# Design review: a nanobody against a bacterial DUF4258 protein

The starting design is a 116-residue nanobody that rests all three CDRs and part of its framework against a bacterial DUF4258 domain-containing protein. All structures here are computed, and every verdict on binding is a prediction from a modelled interface, not a measurement.

Target sequence: MRHKWLPATLAGIRELAAQRKVRFTPKALQALAALDLGLDQEDACGVLLDLAPGDLVKRRVSRKTGEWMYVFEPTVAGTVIYVKMVLRDDCVVISFHDEGGEGDESD

Starting nanobody, numbered sequentially rather than by an antibody scheme: EVQLVESGGGQVETGGSLRLSCQASGSISDFSQLAWFRQRPGKEREFVATIFKALDMTTYGSSVKGRFTISRDNAKSTVYLQMNSLKPEDTAVYYCYAQRRKVISWGQGTQVTVSS

The two are predicted to dock like this:
């Protein structure tokens, strides 16, 4: 199914990533480090810049804030990565882990 | 899917250097990721280095960071791995990896042997 909202959302993600307006929650930072891919928060901007429509899993409304949460599963260096984010004035990465990572079911 | 052929493997002494090449059958300029992996004796295939199309960002596995450098030459459709300060534990079959969207291509591998 094609999502009419997705092109604008991807453009927004890419714009924020290009400006380095991306931050990780403490949990997401720990998960990023555990991947052993040599990625820090700034390097993760490159992952977000490369997101494609086919990487989309879903979007959901957060019960806590009412904001849209976006879930993508890009392949990074041969590993499928679960990426969950919200878009504000910056891109807030809430999850960034492989399939074995905790938090797939959170929220 | 693209064909990838590695070359430049061989035997080298501890502390030495080696440069691997990966020739692609077509243009590499539009691949989102180009990478090297390796399989050490008795071990699973492991990540070595990636170069991303976005920002030409490079990343390295913790065991090779500071010693290995990934690069590319789009004009020659070639990806390189410069390996310096080689150690016996770097002995492995090295594989080239290319990704366009969800399509992943692997090379057949080239053997690197580091003698003590």
């Amino acid at each position: 199914m094609r999502h009419k909202w997705l092109p604008a959302t991807l453009a927004g993600i890419r714009e924020l990533a290009a400006q380095r307006k991306v931050r990780f929650t403490p949990k997401a930072l720990q998960a990023l480090a555990a991947l052993d891919l040599g990625l820090d928060q700034e390097d993760a901007c490159g992952v977000l810049l490369d997101l494609a429509p086919g990487d989309l899993v879903k979007r959901r409304v957060s019960r806590k804030t009412g904001e849209w949460m976006y879930v993508f599963e890009p392949t990074v260096a041969g590993t499928v990565i679960y990426v969950k984010m919200v878009l504000r004035d910056d891109c807030v990465v809430i999850s960034f882990h492989d399939e074995g990572g905790e938090g797939d079911e959170s929220d | 899917e693209v064909q990838l052929v590695e070359s430049g493997g061989g035997q080298v002494e501890t502390g030495g250097s080696l440069r691997l090449s990966c020739q692609a059958s077509g243009s590499i300029s539009d691949f989102s990721q180009l990478a090297w992996f390796r399989q050490r004796p008795g071990k699973e295939r492991e990540f070595v280095a990636t170069i991303f199309k976005a920002l030409d960002m490079t990343t390295y596995g913790s065991s090779v960071k500071g010693r290995f450098t990934i690069s590319r030459d789009n004009a020659k459709s070639t990806v390189y791995l410069q390996m310096n300060s080689l150690k016996p534990e770097d002995t492995a079959v090295y594989y080239c990896y290319a990704q366009r969207r969800k399509v992943i291509s692997w090379g057949q591998g080239t053997q690197v042997t580091v003698s003590s």

The target's Thr75–Gly78 loop offers backbone hydrogen bonds to binder Gln33, Tyr97 and Gln99, and its Ala77 lies against framework Phe37 and Phe47. In CDR2, Thr59 hydrogen-bonds to the backbone of target Leu37, and Phe52 spans target Leu39 and Val76. Binder Ala54 and Leu55 meet a target helix at Leu49, as does binder Met57 at Asp43. In CDR3, Lys102 forms a salt bridge with target Asp55.

## The target loops and the rim

Trial 1, T59Q/I104H, is predicted to weaken binding greatly. Binder Thr59 holds the backbone of target Leu37 and leans on its Leu39, whereas binder Ile104 only grazes target Thr75. Glutamine may be too long to keep that hydrogen bond, but the variant cannot be placed reliably. The starting design remains the incumbent, the best so far and the basis of the next trial.

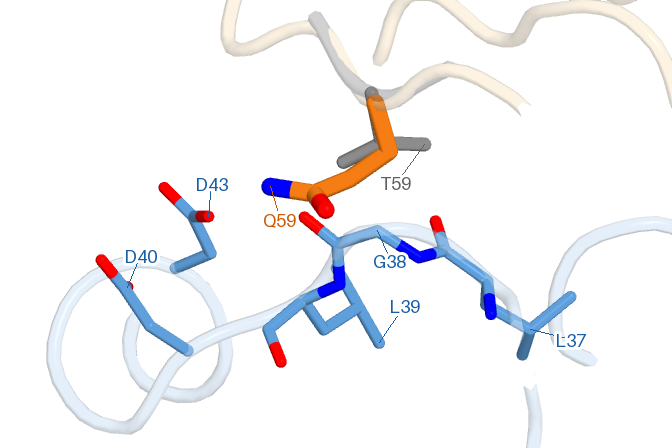
T59Q, overlaid on the earlier pose, near target Leu37, Gly38 and Leu39, with the old side chain gray, the new one orange and target residues blue. Only one of the repeated predictions is pictured each time, with dashes for its possible hydrogen bonds; the text follows the consensus of the predictions, so the two can differ.

Trial 2 makes S32Q/T50R/L55P, and the modelled interface deteriorates sharply. Binder Ser32 and Thr50 only brush target Asp50 and Ala77, respectively, while binder Leu55 rests on target Leu49. Arginine could crowd the space by the target loop and proline could distort CDR2, though no dependable pose confirms either.

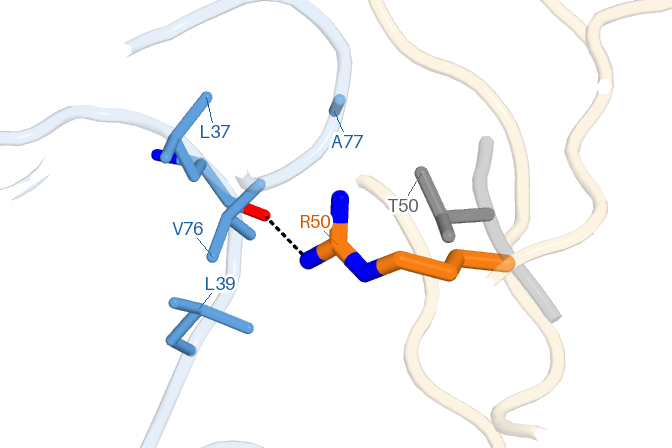
T50R beside target Leu37, Leu39, Val76 and Ala77.

In trial 3, T59K/Y97D is computed to be highly unfavorable. It removes both the threonine that bonds to target Leu37 and the aromatic side chain covering target Ala77 and Gly78. Charges may be costly against these uncharged loop residues, but the new contacts are uncertain.

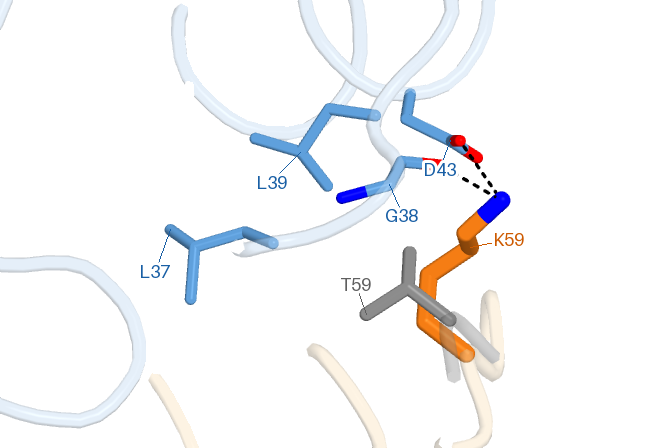
T59K with target Leu37, Gly38, Leu39 and Asp43.

The trial 4 variant, S32N/T59N, is predicted to bind much worse and has no trustworthy placement. Binder Ser32 has little contact to lose, so suspicion falls on position 59. Asparagine can donate a hydrogen bond, but lacks the branched shape and methyl group that may help threonine fit against target Leu39.

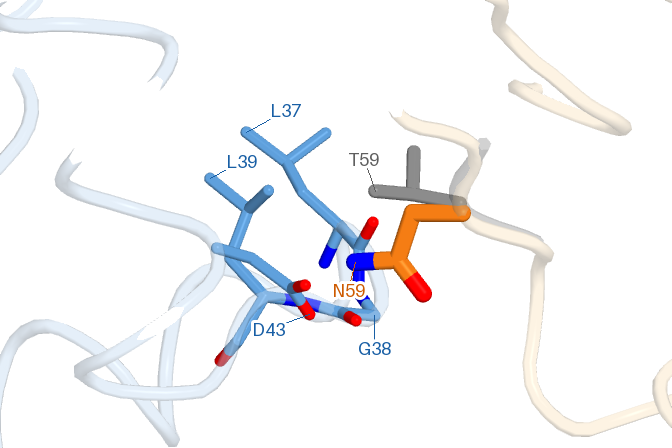
T59N, overlaid on the earlier pose, by target Leu37, Gly38 and Leu39.

Trial 5, L55M/K102R, is predicted to weaken binding, though less severely. Methionine could in principle keep leucine's nonpolar contact with target Leu49, and arginine could keep lysine's pairing with target Asp55. The complex is not confidently modelled, however, and the contacts do not explain the loss.

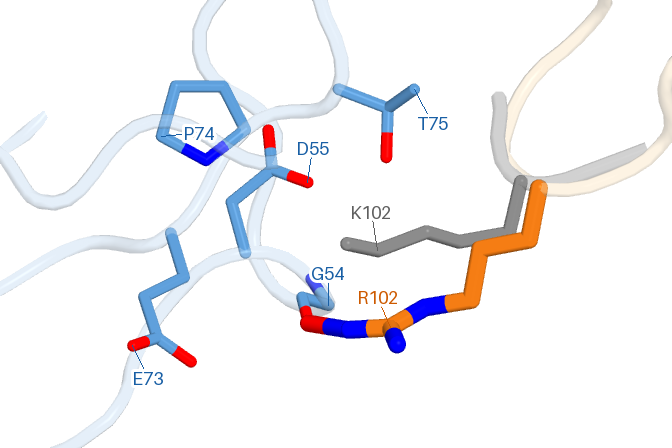
K102R among target Gly54, Asp55, Glu73 and Thr75.

With L55A/Y97P/Q99Y in trial 6, the modelled interface deteriorates badly. The substitutions shorten the side chain on target Leu49 and replace two that bond to the backbone of target Gly78 and Thr75. A disrupted hold on that loop is plausible, although the resulting arrangement is unresolved.

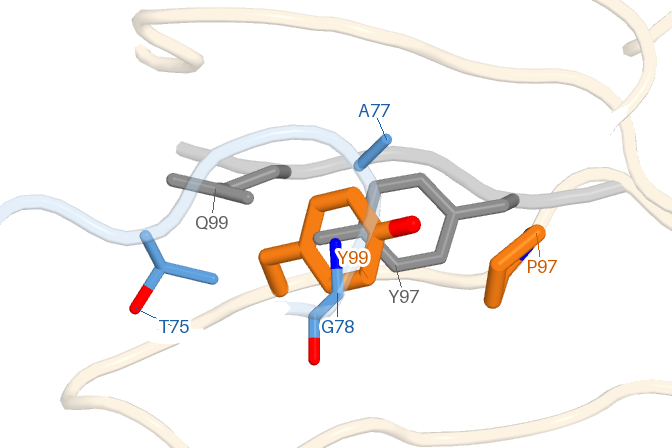
Q99Y and Y97P next to target Thr75, Ala77 and Gly78.

## The helix facing CDR1 and CDR2

Trial 7, M57R/R101T, is predicted to strengthen binding greatly and becomes the incumbent. Where binder Met57 simply lies against target Asp43, Arg57 forms salt bridges with target Asp40 and Asp43 and also contacts its Glu42. A long, positive side chain suits this acidic cluster.

Binder Arg101 scarcely reaches target Ala52, and Thr101 has no lasting contact, so position 57 is the likelier source of the gain, although the two change together. Elsewhere, binder Leu55 gains target Arg20 and Glu42, binder Phe37 gains target Gly78, and binder Ala54 loses target Leu49.

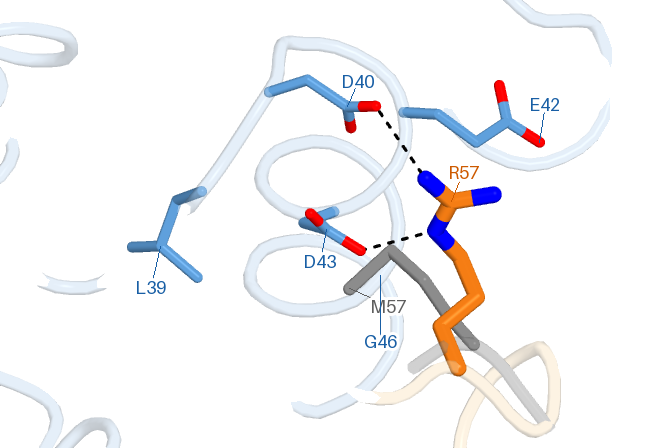
M57R facing target Asp40, Glu42 and Asp43.

Trial 8, L55T/R57E/K102R, is computed to be strongly unfavorable, with no reliable pose. Glutamate replaces the salt-bridging arginine and is probably repelled by target Asp40 and Asp43. The other substitutions may add to the cost: binder Leu55 contacts target Arg20, Glu42, Gly46 and Leu49, and binder Lys102 engages target Asp55 and the Glu73 backbone.

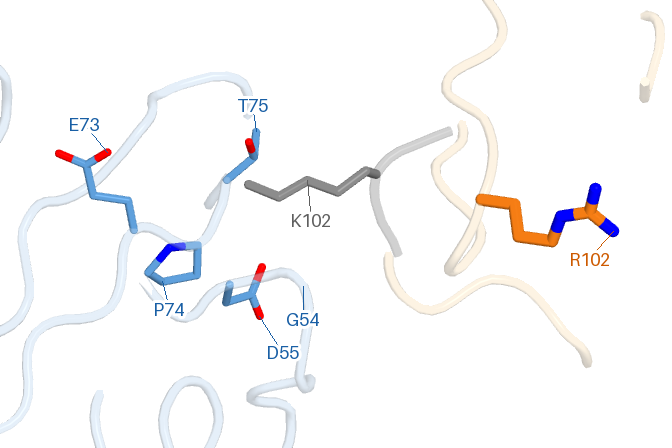
K102R, overlaid on the earlier pose, near target Asp55, Glu73 and Pro74.

In trial 9, with S32T/T50V, the modelled interface improves, and both substitutions join the incumbent. Binder Thr32 settles against target Asp50, which serine hardly reaches. Binder Val50 stays as marginal to target Ala77 as threonine, and binder Phe37 loses target Gly78. The added methyl group at position 32 may fill a gap, though valine could also help the nanobody's own packing.

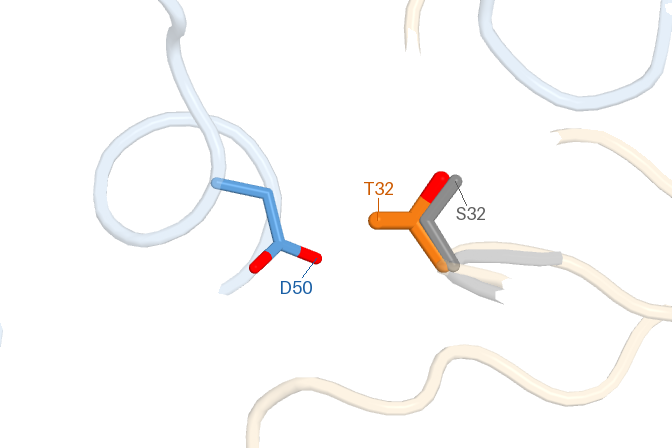
S32T beside target Asp50.

The trial 10 variant, F52L/L55V/Y97T, is predicted to bind better and takes over as incumbent. Binder Leu52 touches target Asp43 instead of Leu39 and Val76. Binder Val55 keeps only target Gly46 from leucine's broad footprint, and binder Thr97 gives up tyrosine's contact with target Gly78. Framework Phe37 regains that glycine, while binder Gln33 loses target Val76.

All three side chains shrink, and the contacts alone do not explain the gain. Less bulk may let the two surfaces seat more comfortably.

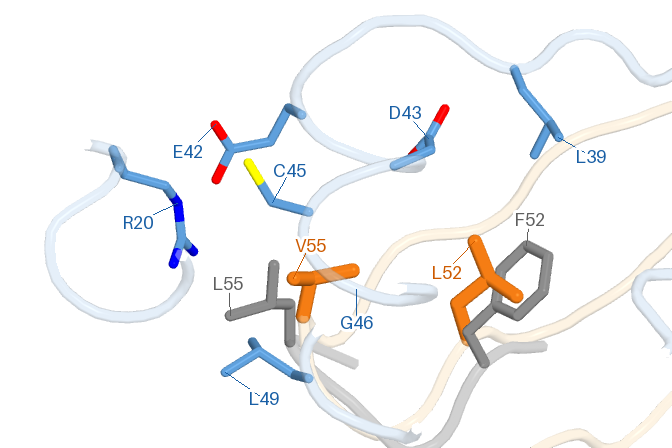
L55V and F52L with target Arg20, Leu39, Asp43, Gly46 and Leu49.

Trial 11, L52F/R57M/T101R, is predicted to weaken binding markedly. Binder Met57 touches target Asp43 and Gly46 but cannot form arginine's salt bridges. Binder Phe52 trades target Asp43 for Val47 and Val76, and position 101 still makes no stable contact. Binder Thr32, Phe37 and Val55 also lose contacts. Among these reversions, the missing charge at position 57 seems the likeliest cause.

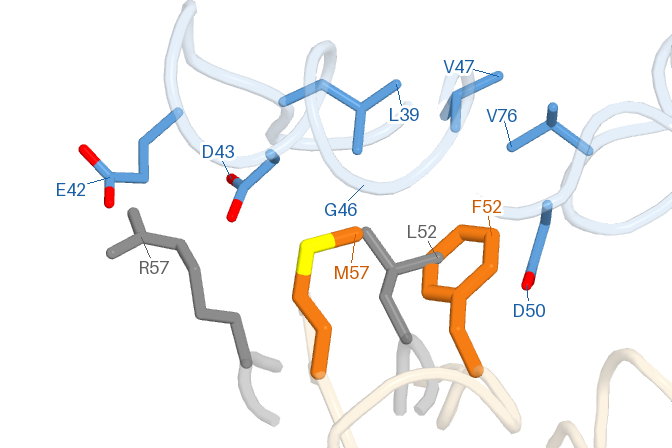
R57M and L52F near target Asp43, Gly46, Val47 and Val76.

In trial 12, R57K/T59D is computed to be very unfavorable, and the binding geometry becomes uncertain. Lysine keeps the positive charge but may bridge target Asp40 and Asp43 less well than arginine's broad guanidinium group. Aspartate, meanwhile, cannot replace threonine as a hydrogen-bond donor to target Leu37 and brings negative charge near the acidic cluster. Either could be responsible.

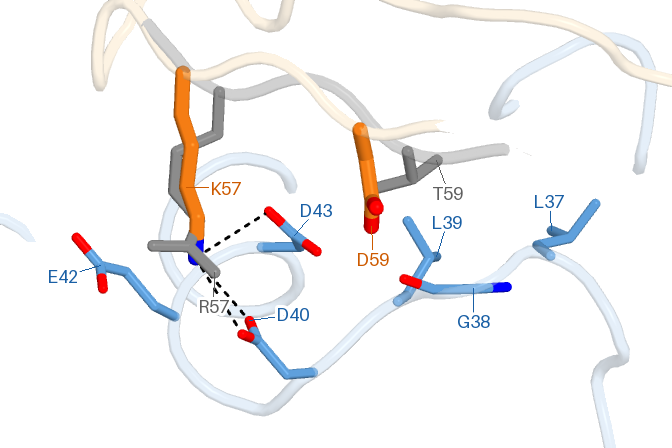
R57K and T59D alongside target Leu37, Leu39, Asp40 and Asp43.

Trial 13 introduces R57Y/I104Q, and the modelled interface deteriorates steeply, leaving no credible pose. Binder Ile104 only skims target Thr75, so the loss more probably comes from position 57, where neutral tyrosine cannot form salt bridges with the target's aspartates.

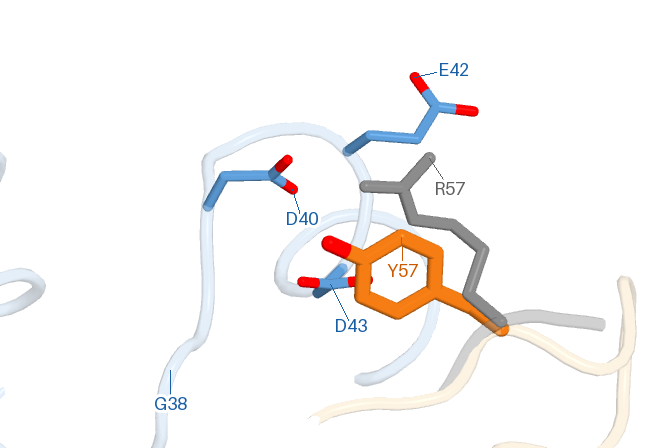
R57Y, overlaid on the earlier pose, by target Asp40, Glu42 and Asp43.

## Across the helix and its flanking loops

The trial 14 variant, L52A/Q99G, is predicted to bind far worse. Alanine removes most of the side chain lying against target Asp43, and glycine removes the one bonded to the backbone of target Thr75. A cavity and a looser CDR3 are both possible, but the model is too uncertain to show them.

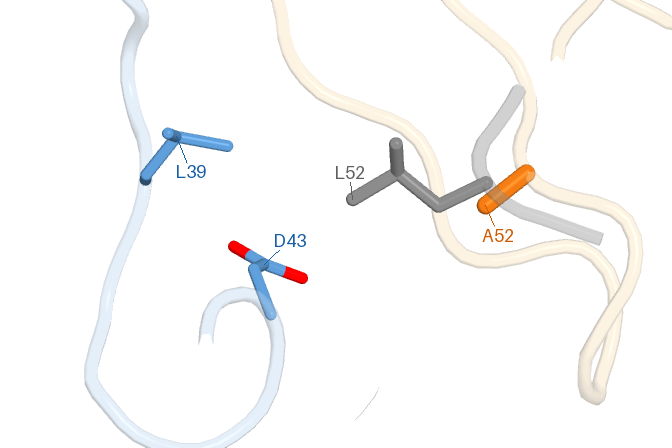
L52A, overlaid on the earlier pose, near target Leu39 and Asp43.

Trial 15, A54M/R57E, is predicted to weaken binding substantially, and no firm placement emerges. As in trial 8, glutamate probably turns attraction to target Asp40 and Asp43 into repulsion. Binder Ala54 also sits close to target Gly46 and Leu49 in the incumbent, where methionine may not fit.

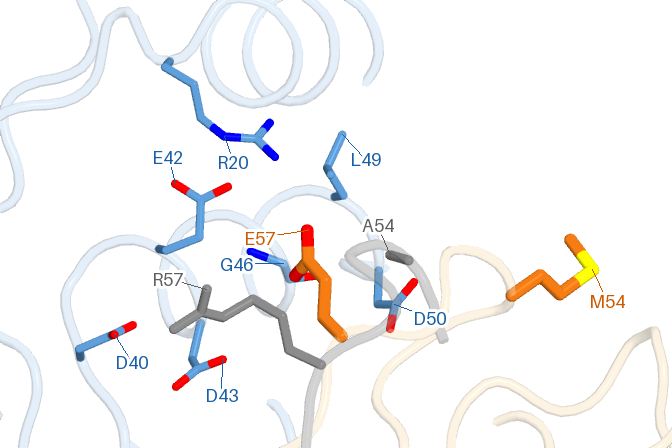
R57E and A54M with target Asp40, Asp43, Gly46 and Leu49.

In trial 16, T32V/T59G is computed to be unfavorable. Binder Val32 preserves the contact with target Asp50. Binder Gly59 loses threonine's hydrogen bond and only brushes target Leu37, Gly38 and Leu39. In exchange, binder Tyr60 forms backbone-to-backbone hydrogen bonds with target Leu37 and Gly38, and binder Leu52 reaches target Leu39. That partial compensation may explain why the loss is smaller than in the other trials that replace Thr59.

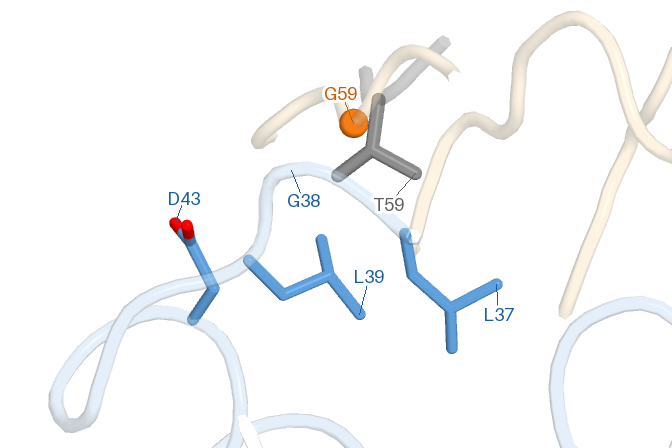
T59G beside target Leu37, Gly38 and Leu39.

With Q33Y/V55H in trial 17, the modelled interface deteriorates severely. Binder Gln33 bonds to the backbone of target Thr75 and Ala77, an arrangement tyrosine is unlikely to copy. Histidine may also fit poorly where binder Val55 meets target Gly46. Both readings are inferences, as the variant has no well-defined pose.

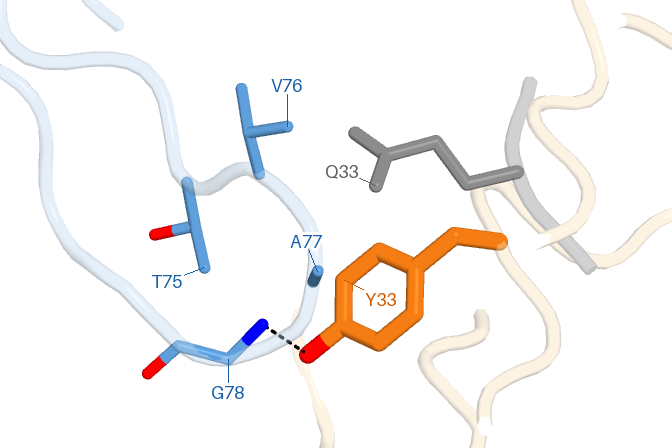
Q33Y at target Thr75, Val76, Ala77 and Gly78.

The trial 18 variant, V55L/R57M, is predicted to bind much worse. Binder Leu55 extends from target Gly46 to Cys45 and Leu49, but binder Met57 retains only target Glu42, with no salt bridges. Binder Gln33 regains target Val76, while binder Leu52 loses target Asp43. Because Thr101 is still present and Leu55 is tolerated in earlier incumbents, this supports Arg57 as the main source of the gain in trial 7.

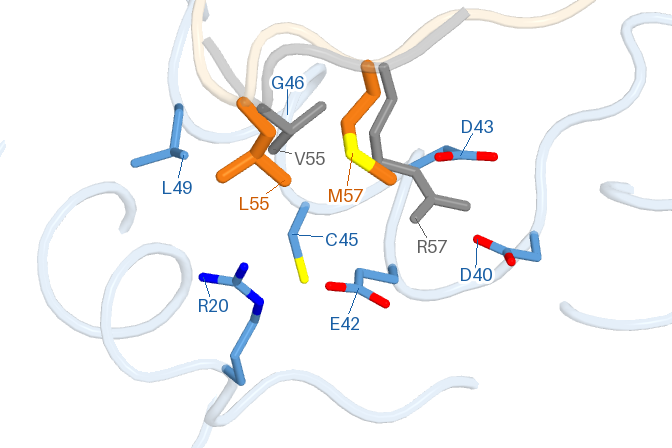
V55L and R57M facing target Asp40, Glu42, Asp43, Gly46 and Leu49.

Trial 19, V55K/R57Y/Q99L, is computed to be highly unfavorable. Tyrosine forfeits the salt bridges to target Asp40 and Asp43, leucine cannot make glutamine's hydrogen bond to target Thr75, and lysine puts a charge where valine meets target Gly46. The variant cannot be positioned with confidence, and these costs cannot be separated.

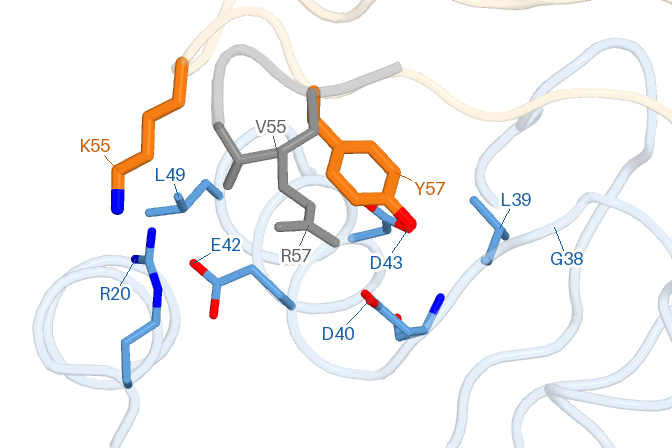
R57Y and V55K, overlaid on the earlier pose, near target Arg20, Asp40, Glu42 and Asp43.

## The interface as a whole

The best design overall is the trial 10 variant, which carries S32T/T50V/F52L/L55V/M57R/Y97T/R101T. Its interface is confidently modelled, and it is predicted to bind far better than the start.

Final nanobody: EVQLVESGGGQVETGGSLRLSCQASGSISDFTQLAWFRQRPGKEREFVAVILKAVDRTTYGSSVKGRFTISRDNAKSTVYLQMNSLKPEDTAVYYCTAQRTKVISWGQGTQVTVSS

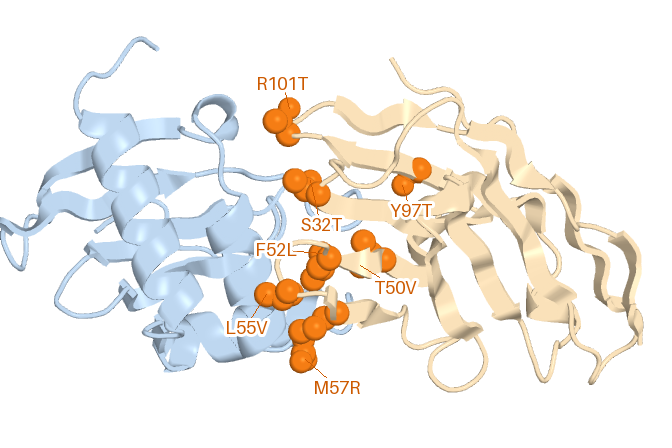
The final complex, with the target pale blue, the binder pale orange and side chains that differ from the start as orange spheres.

Above all, the predictions favor arginine at binder position 57, paired with target Asp40 and Asp43. Every variant that replaces it, whether with methionine, glutamate, tyrosine or lysine, is predicted to bind far worse, although each carries other substitutions too.

They also favor neutral polar side chains that bond to exposed target backbone: binder Thr59 at target Leu37, and binder Gln33 and Gln99 along the target's Thr75–Ala77 stretch. Framework Phe37 and Phe47 supply nonpolar cover for target Ala77. At the edges, binder Ser62 hydrogen-bonds to target Asp36, and binder Lys102 to the backbone of target Glu73.

Along the helix, the favored binder residues are modest in size: Thr32, Leu52, Ala54 and Val55. Position 97 needs no aromatic ring, although variants with aspartate or proline there fare poorly. The predictions argue against negative charge near the acidic cluster, against replacing the side chains that hold the target's backbone, and against giving up the salt bridges for broader nonpolar contact.